Designing a nanobody against Thalassobacter glyoxalase

A tryptophan stands out on one strand of the target, a glyoxalase from Thalassobacter, in a site that also offers methionines, valines, tyrosines and exposed backbone. The binder is a 121-residue nanobody.

Target sequence: MTFIPGTILWTELMTSDPHAAAAYYNRTAGWTVEEVDMGTGPYHVARIGDTMVAGIMGMPEGMEDVEPYWLSYIGVQDVDATAAEAEAAGATIIQPPFEVQGVGRMTILKDPFGAQIAYMTPSG

Starting nanobody: QVQLVESGGGLVQAGGSLRLSCAASGRTGITLLMGWFRQAPGKEREFVAVVRLLSQRTDYAHSVKGRFTISRDNAKNTVYLQMNSLKPEDTAVYYCAVYSFDFDGKGYDYWGQGTQVTVSS

Backbone model:
Amino acid sequence: MTFIPGTILWTELMTSDPHAAAAYYNRTAGWTVEEVDMGTGPYHVARIGDTMVAGIMGMPEGMEDVEPYWLSYIGVQDVDATAAEAEAAGATIIQPPFEVQGVGRMTILKDPFGAQIAYMTPSG
Amino acid sequence: QVQLVESGGGLVQAGGSLRLSCAASGRTGITLLMGWFRQAPGKEREFVAVVRLLSQRTDYAHSVKGRFTISRDNAKNTVYLQMNSLKPEDTAVYYCAVYSFDFDGKGYDYWGQGTQVTVSS
């Protein structure tokens, strides 16, 4: 199955308290949130039934004072072209397009309205 | 649909070093996690090290922190585990593992066959 361009392919919550966030979204959204069974510990995957809906993870070491945030990844056919168009339309590039094997090519930017968003061209 | 092949295991004296490699091939949607696990005879499999691919952050089991380093070569689709200051307690089969999200909305885990590391005293 391929992705649908323009859709949000994945979203992640970065928070100072992933366990509390898991309980909160279980109560409010019905998410079942578990640590990934591979023993990785700090990454939590939220599901509705068998459908994965989001990731939940802690803040990086040394960044505990950063406000919690969501980062969504919009799938696009050509992330380099998208980054150029976004910048021409007033976005600020936070991370220029870069390749991540196993994921694809992605960029992180702040839209002209001040919101952080990622775009991705998946490799597979 | 992801295949993982580990290499670099072997016999080494305590205090020595080894570098494990894991070559990944095949199709996946979005790989979320890639890492190393180990299993000693008669023990349960345990976490060693992981890279979170979307954020590029790494994490380690307490028992290996400061001695082991996980890294990736983006050009080669390969993850490495540099193991320094090896102890007899590090003797185990080391497994590479991947957890991915496919566009059918489901998560999948993939495991390699393992590579033996033996640390002699």

Every structure and every effect on binding here is a computed prediction, not a measurement. Residues are numbered sequentially along each chain, not by an antibody scheme. Each variant carries substitutions in the nanobody and is compared with the baseline, the best design so far.

1. Problem: In CDR2, R57 hydrogen-bonds to the backbone of target G58 and rests against target P60. Should R57G go into affinity maturation? Solution: Optional; predicted binding is about the same, and the baseline stays. Glycine makes no lasting contact, but binder R52 takes over the hydrogen bond, which may offset the loss.

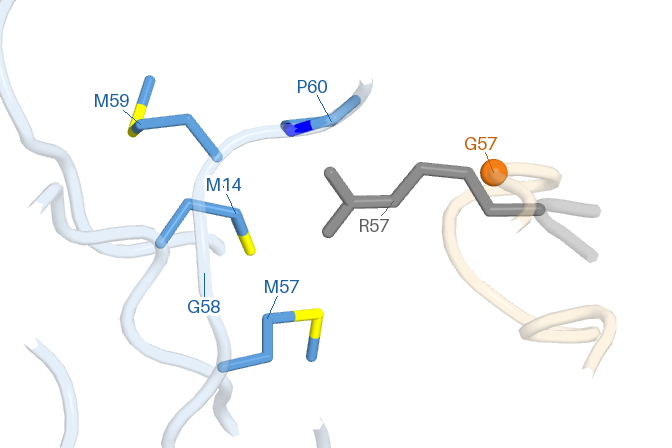
R57G near target G58 and P60, with the old side chain gray, the new residue orange and target residues blue. The close-ups each come from a single predicted structure, whose polar contacts are dashed; the text counts only contacts that most of the models share.

2. Problem: In CDR3, G105 forms a backbone-to-backbone hydrogen bond with target M52. Does G105R hurt or help binding? Solution: It is predicted to help, and becomes the baseline. Arginine keeps that bond, lies against target T51 and M52, and bonds to the backbone of target I8 and M52. Its long side chain probably reaches carbonyls that glycine leaves unused.

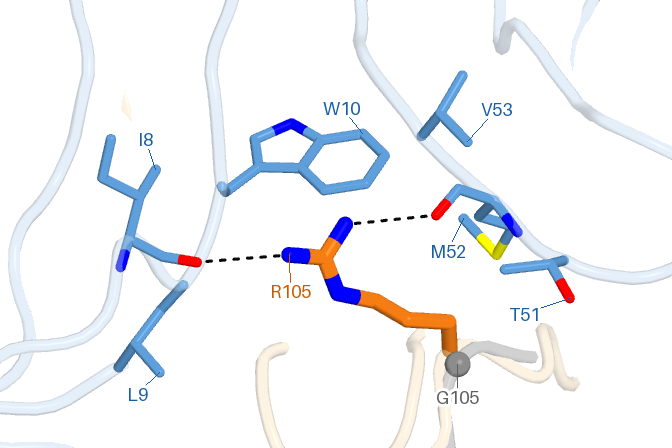
G105R with target I8, T51 and M52.

3. Problem: In CDR1, L32 sits against target W10. Is L32Y affinity-enhancing, affinity-reducing or affinity-neutral? Solution: Strongly affinity-reducing in the prediction, so it is dropped. No reliable binding arrangement emerges. A rigid ring with a polar tip may not fit beside the tryptophan.

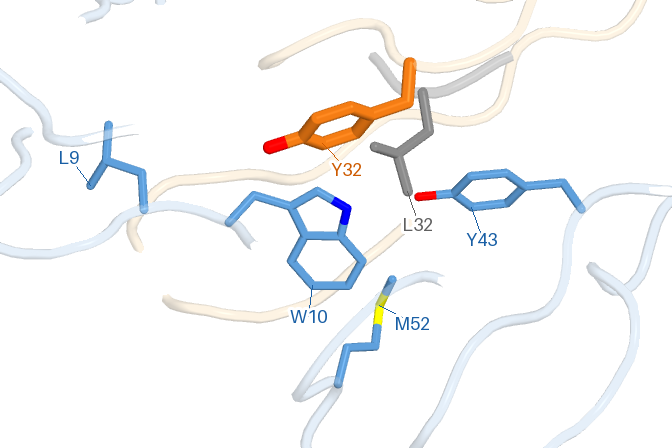
L32Y laid onto the baseline's pose, near target W10 and Y43.

4. Problem: Binder R57 now touches target M57 and P60 and bonds to the backbone of target G58. How would you classify R57S: enhancing, reducing or neutral? Solution: Predicted to enhance affinity, it is carried forward. Serine only grazes target M57 and P60, while binder F47 and V50 gain contact with target P42. A smaller residue may let this face settle, although the contacts do not explain why glycine brings no similar gain.

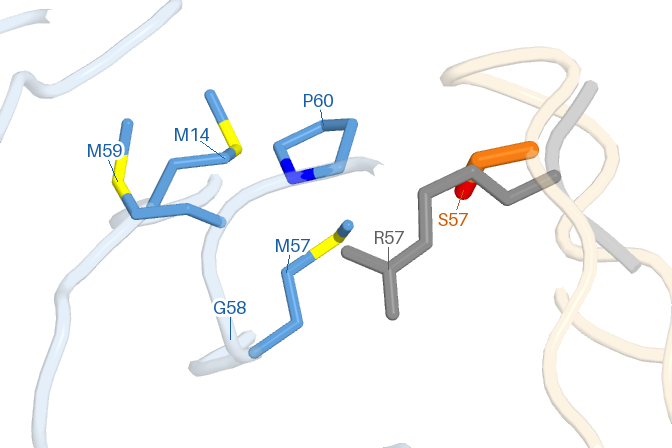
R57S with target M57, G58 and P60.

5. Problem: In CDR2, V50 touches target P42. In CDR3, F101 meets target W10 and M52, and F103 meets target M1, T2, F3, L9 and P122. Should V50P+F101L+F103H go forward? Solution: No; predicted binding falls sharply, and the complex cannot be placed with confidence. Proline may distort its strand, or histidine may be too polar for a mostly hydrophobic patch, but the effects cannot be separated.

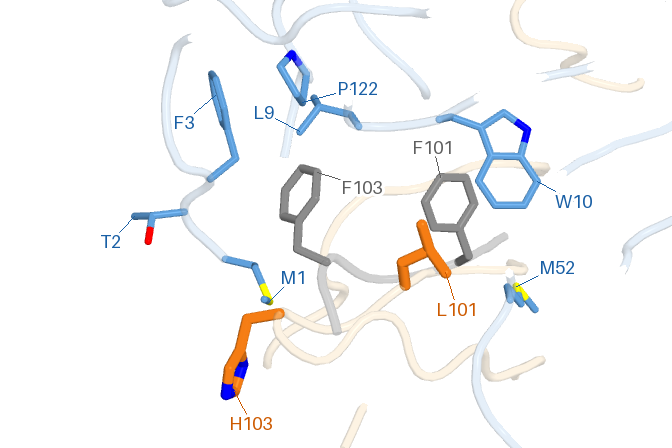
F101L+F103H with target F3, L9, W10, M52 and P122.

6. Problem: In CDR2, L53 touches target V100 and V103, and L54 touches target W10, E12, Y73 and V103. Binder R105 bonds to the target backbone at I8, L9 and M52. Does L53F+L54F+R105K hurt or help? Solution: It hurts predicted binding and is set aside. Binder F54 trades target E12 for M120, lysine keeps only part of arginine's bonding, and binder I30 leaves target L9 and M120. Both crowding and lost hydrogen bonds could contribute.

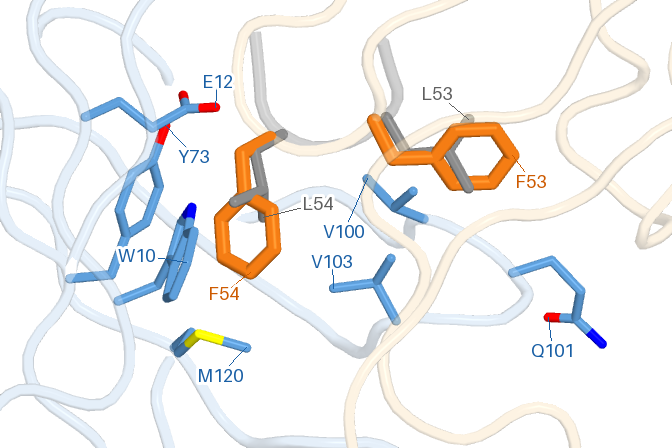
L53F+L54F with target W10, Y73, V100 and V103.

7. Problem: In CDR1, R27 touches target G102 and bonds to its backbone. Binder V50 meets target P42, and binder F101 meets target W10 and M52. Which category fits R27T+V50W+F101V: enhancing, reducing or neutral? Solution: Computed to be affinity-enhancing, it becomes the baseline. Tryptophan spreads across target G41, P42 and Y43, valine keeps both of phenylalanine's partners, and threonine scarcely reaches target G102. Broader coverage by the tryptophan is a plausible reason, though this variant does not isolate it.

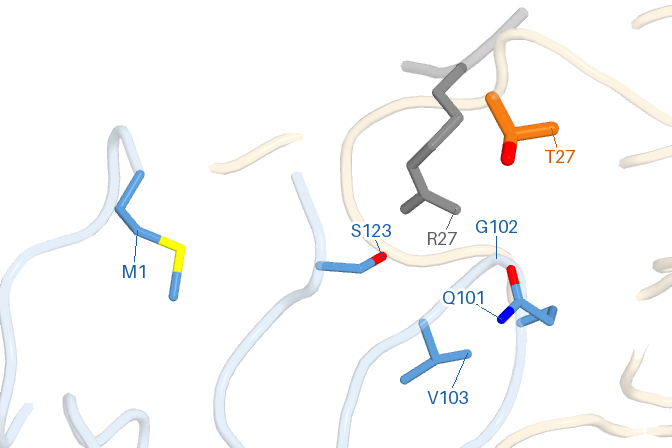
R27T with target Q101, G102 and V103.

8. Problem: Binder L53 lies against target V100 and V103. Should L53F alone go into affinity maturation? Solution: No; it is predicted to weaken binding. The ring keeps target V103 but loses V100, suggesting that leucine fits this pair of valines more closely.

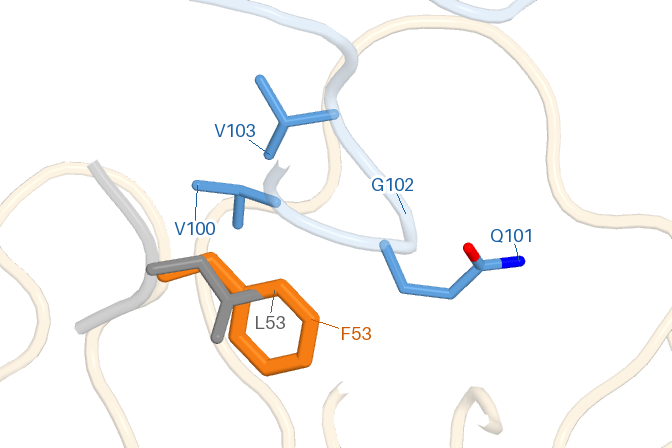
L53F with target V100 and V103.

9. Problem: In CDR3, Y99 contacts target V36, M38, V45 and M52 and hydrogen-bonds to target R47. Does Y99E hurt or help? Solution: It hurts predicted binding severely and is discarded. No dependable complex results. Despite the nearby target arginine, putting a negative charge among valines and methionines is probably costly.

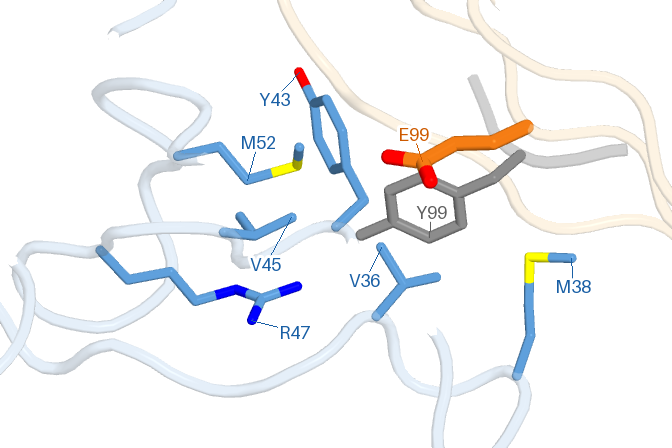
Y99E laid onto the baseline's pose, near target V36, M38, V45 and R47.

10. Problem: Binder L32 now touches target W10 and Y43. How would you classify the effect of L32G on affinity? Solution: Strongly reducing, as modelled, so leucine stays. Glycine holds neither aromatic residue, and binder I30 loses target L9, V103 and M120. The leucine probably both fills space and positions CDR1.

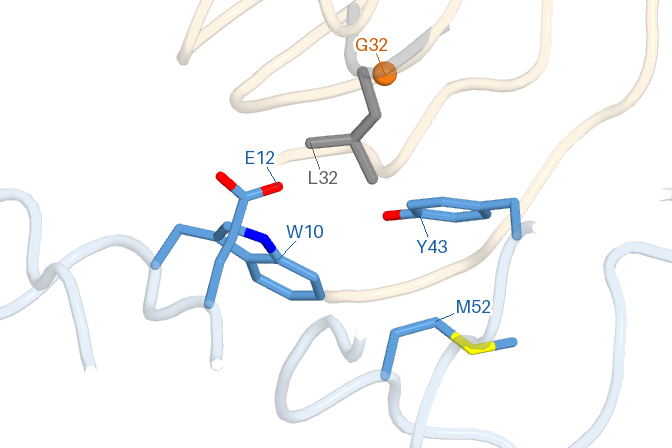
L32G with target W10 and Y43.

11. Problem: Binder L32 meets target W10 and Y43, binder L54 meets target W10, E12, Y73, V103 and M106, and D109 in CDR3 touches target M38. Is L32F+L54Q+D109F enhancing, reducing or neutral? Solution: It greatly reduces predicted affinity and is not kept. Binder F32 shifts to target V103, Q54 retains only target Y73 and M106, and F109 moves to target V36 and D37. Losing both leucine contacts with target W10 may outweigh a new salt bridge from binder R52 to target E12.

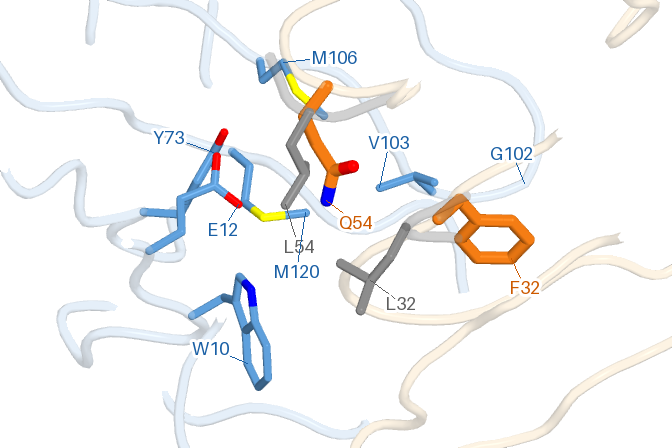
L32F+L54Q with target W10, Y73, V103 and M106.

12. Problem: Binder T27 only brushes target G102. Should T27R go into affinity maturation? Solution: Optional; modelled binding is essentially unaffected, and the baseline keeps threonine. Arginine now touches target S123. This reversal suggests that the gain in variant 7 comes from V50W, F101V or both.

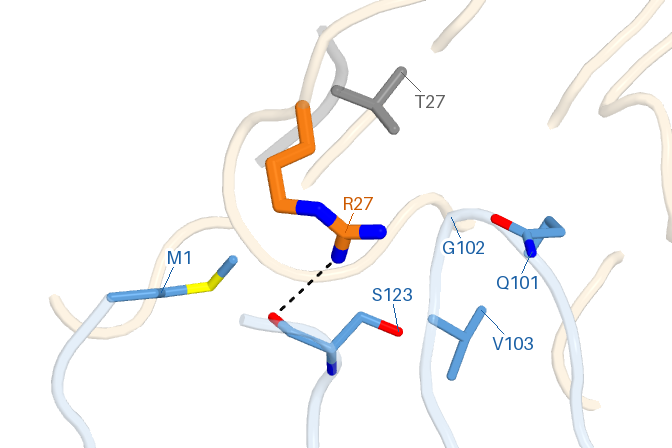
T27R with target G102 and S123.

13. Problem: Binder R105 bonds to the target backbone at I8, M52 and V53 and lies against target W10, T51 and M52. Does R105E hurt or help? Solution: It is predicted to hurt badly, so arginine stays. The variant finds no convincing placement. Glutamate's side chain cannot donate hydrogen bonds to backbone carbonyls and probably repels them.

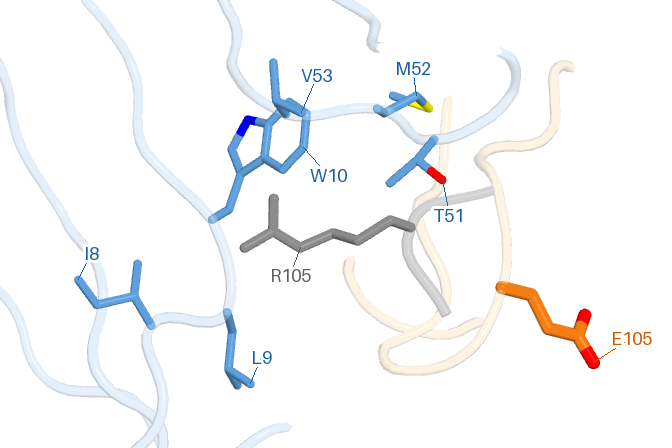
R105E laid onto the baseline's pose, near target I8, M52 and V53.

14. Problem: Binder L32 touches target W10 and Y43. In CDR2, R52 touches target M57 and bonds to the backbone of target G58. Binder F103 meets target T2, F3, L9, P122 and G124. How would you categorise L32Y+R52F+F103Y? Solution: Strongly affinity-reducing by prediction, and dropped. The modelled complex is too uncertain for its contacts to be read. L32Y alone does similar damage in variant 3, so little can be inferred about the other substitutions.

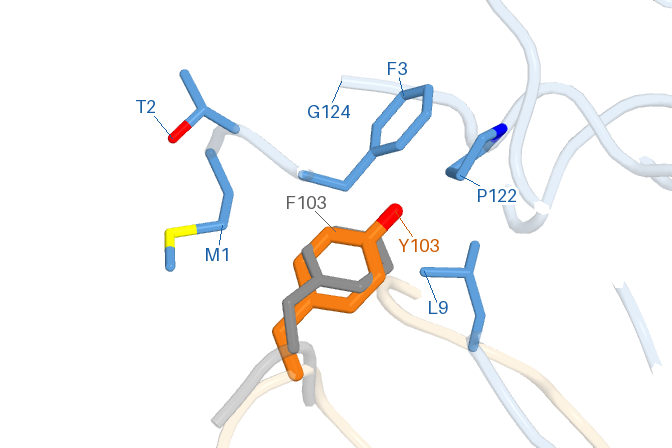
F103Y with target T2, F3, L9 and P122.

15. Problem: Binder L54 nestles among target W10, E12, Y73, V103 and M106, with its backbone bonded to target Y73. Is L54I enhancing, reducing or neutral? Solution: Predicted affinity drops steeply, and leucine is retained. Isoleucine touches only target Y73 and loses the hydrogen bond. The two residues are the same size, so branching closer to the backbone probably spoils the fit.

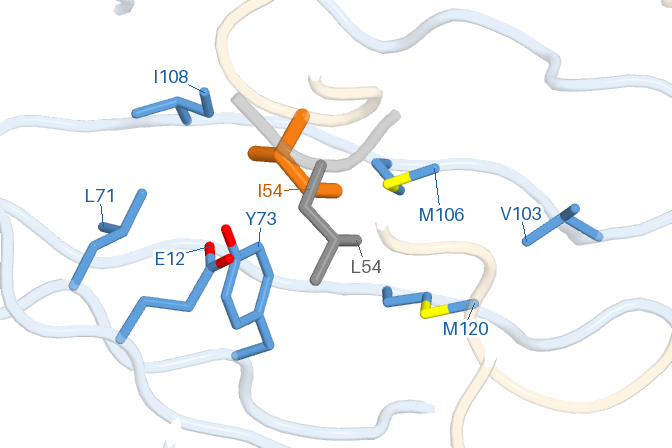
L54I with target E12, Y73, V103 and M106.

16. Problem: Binder W50 covers target G41, P42 and Y43, L54 fills the pocket by target W10 and Y73, and S57 touches target P60. Should W50V+L54F+S57G go forward? Solution: No; it is expected to undermine binding severely. Valine and glycine make no stable contact, while phenylalanine stays in the pocket, exchanging target V103 for M120. Lost loop coverage and an altered pocket fit may both matter.

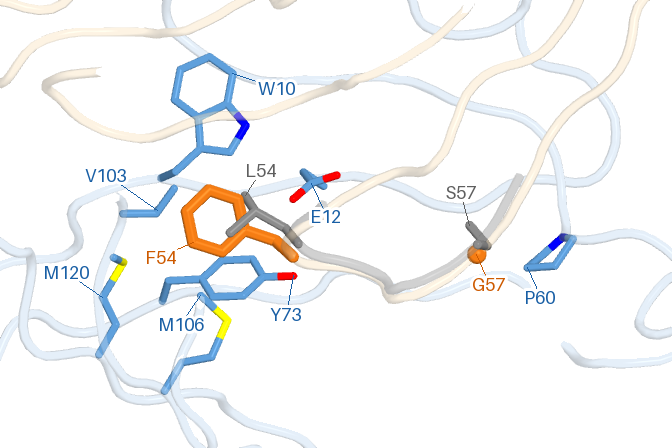
L54F+S57G with target W10, P60, Y73 and M120.

17. Problem: In CDR1, G29 grazes target G102, V103 and G124. Binder L53 touches target V100 and V103, and R105 bonds to the target backbone at I8, M52 and V53. Does G29S+L53K+R105S hurt or help? Solution: It greatly hurts computed binding, and the baseline stands. No trustworthy arrangement emerges. Serine is probably too short to replace arginine's bonds, and lysine brings charge to a hydrophobic spot, but no single cause is established.

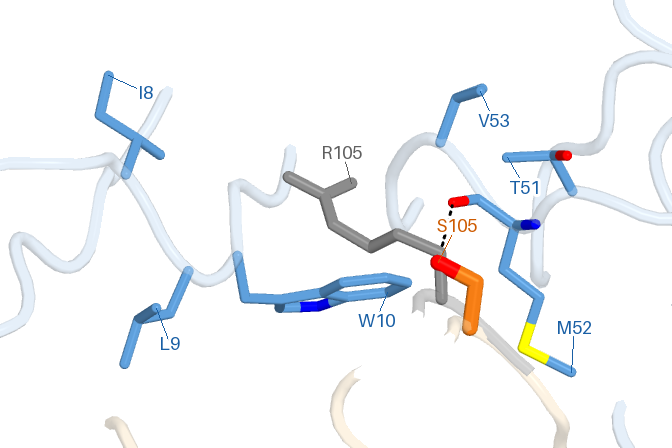
R105S with target I8, M52 and V53.

18. Problem: In CDR2, R52 engages target M57 and G58, and D59 touches target P42. Binder Y99 contacts target V36, M38, V45, R47 and M52. Is R52G+D59H+Y99T enhancing, reducing or neutral? Solution: Roughly neutral for predicted affinity, leaving the baseline unchanged. Glycine and threonine lose hold of the target, while binder H59, W50 and S55 pick up target M57, perhaps compensating. Tyrosine is dispensable in this combination, which suggests that Y99E suffers mainly from its charge.

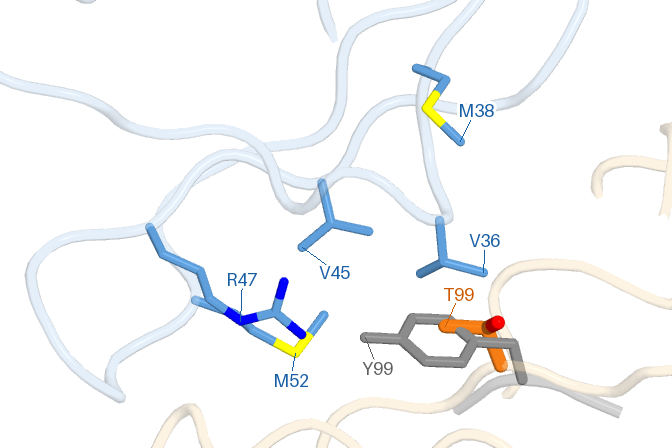
Y99T with target V36, M38, V45 and R47.

The best design overall is variant 7, which carries R27T+V50W+R57S+F101V+G105R and is predicted to bind far better than the starting nanobody, with a confidently modelled interface.

Final nanobody: QVQLVESGGGLVQAGGSLRLSCAASGTTGITLLMGWFRQAPGKEREFVAWVRLLSQSTDYAHSVKGRFTISRDNAKNTVYLQMNSLKPEDTAVYYCAVYSVDFDRKGYDYWGQGTQVTVSS

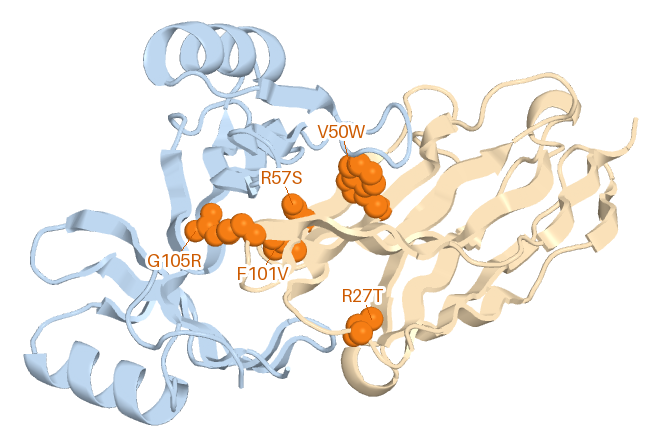
The whole final complex, with the target pale blue, the binder pale orange and side chains that differ from the start as orange spheres.

The predictions favor a binder that surrounds target W10 with closely fitted hydrophobic side chains and hydrogen-bonds to the nearby backbone. On the nanobody, that means leucine at 32 and 54, and arginine at 105 to reach target I8, M52 and V53. Leucine at 53 suits target V100 and V103, and serine is preferred at 57. Tryptophan at 50, over the target's G41 to Y43 loop, and valine at 101 are favored together. Binder F103 covers the patch where the target's chain ends meet, though its replacements are tested only in combinations.

Binder position 27 accepts threonine or arginine, and 52, 59 and 99 tolerate at least one joint change. The predictions argue against glutamate at 99 or 105, glycine or tyrosine at 32, phenylalanine at 53, and even a change as modest as isoleucine at 54.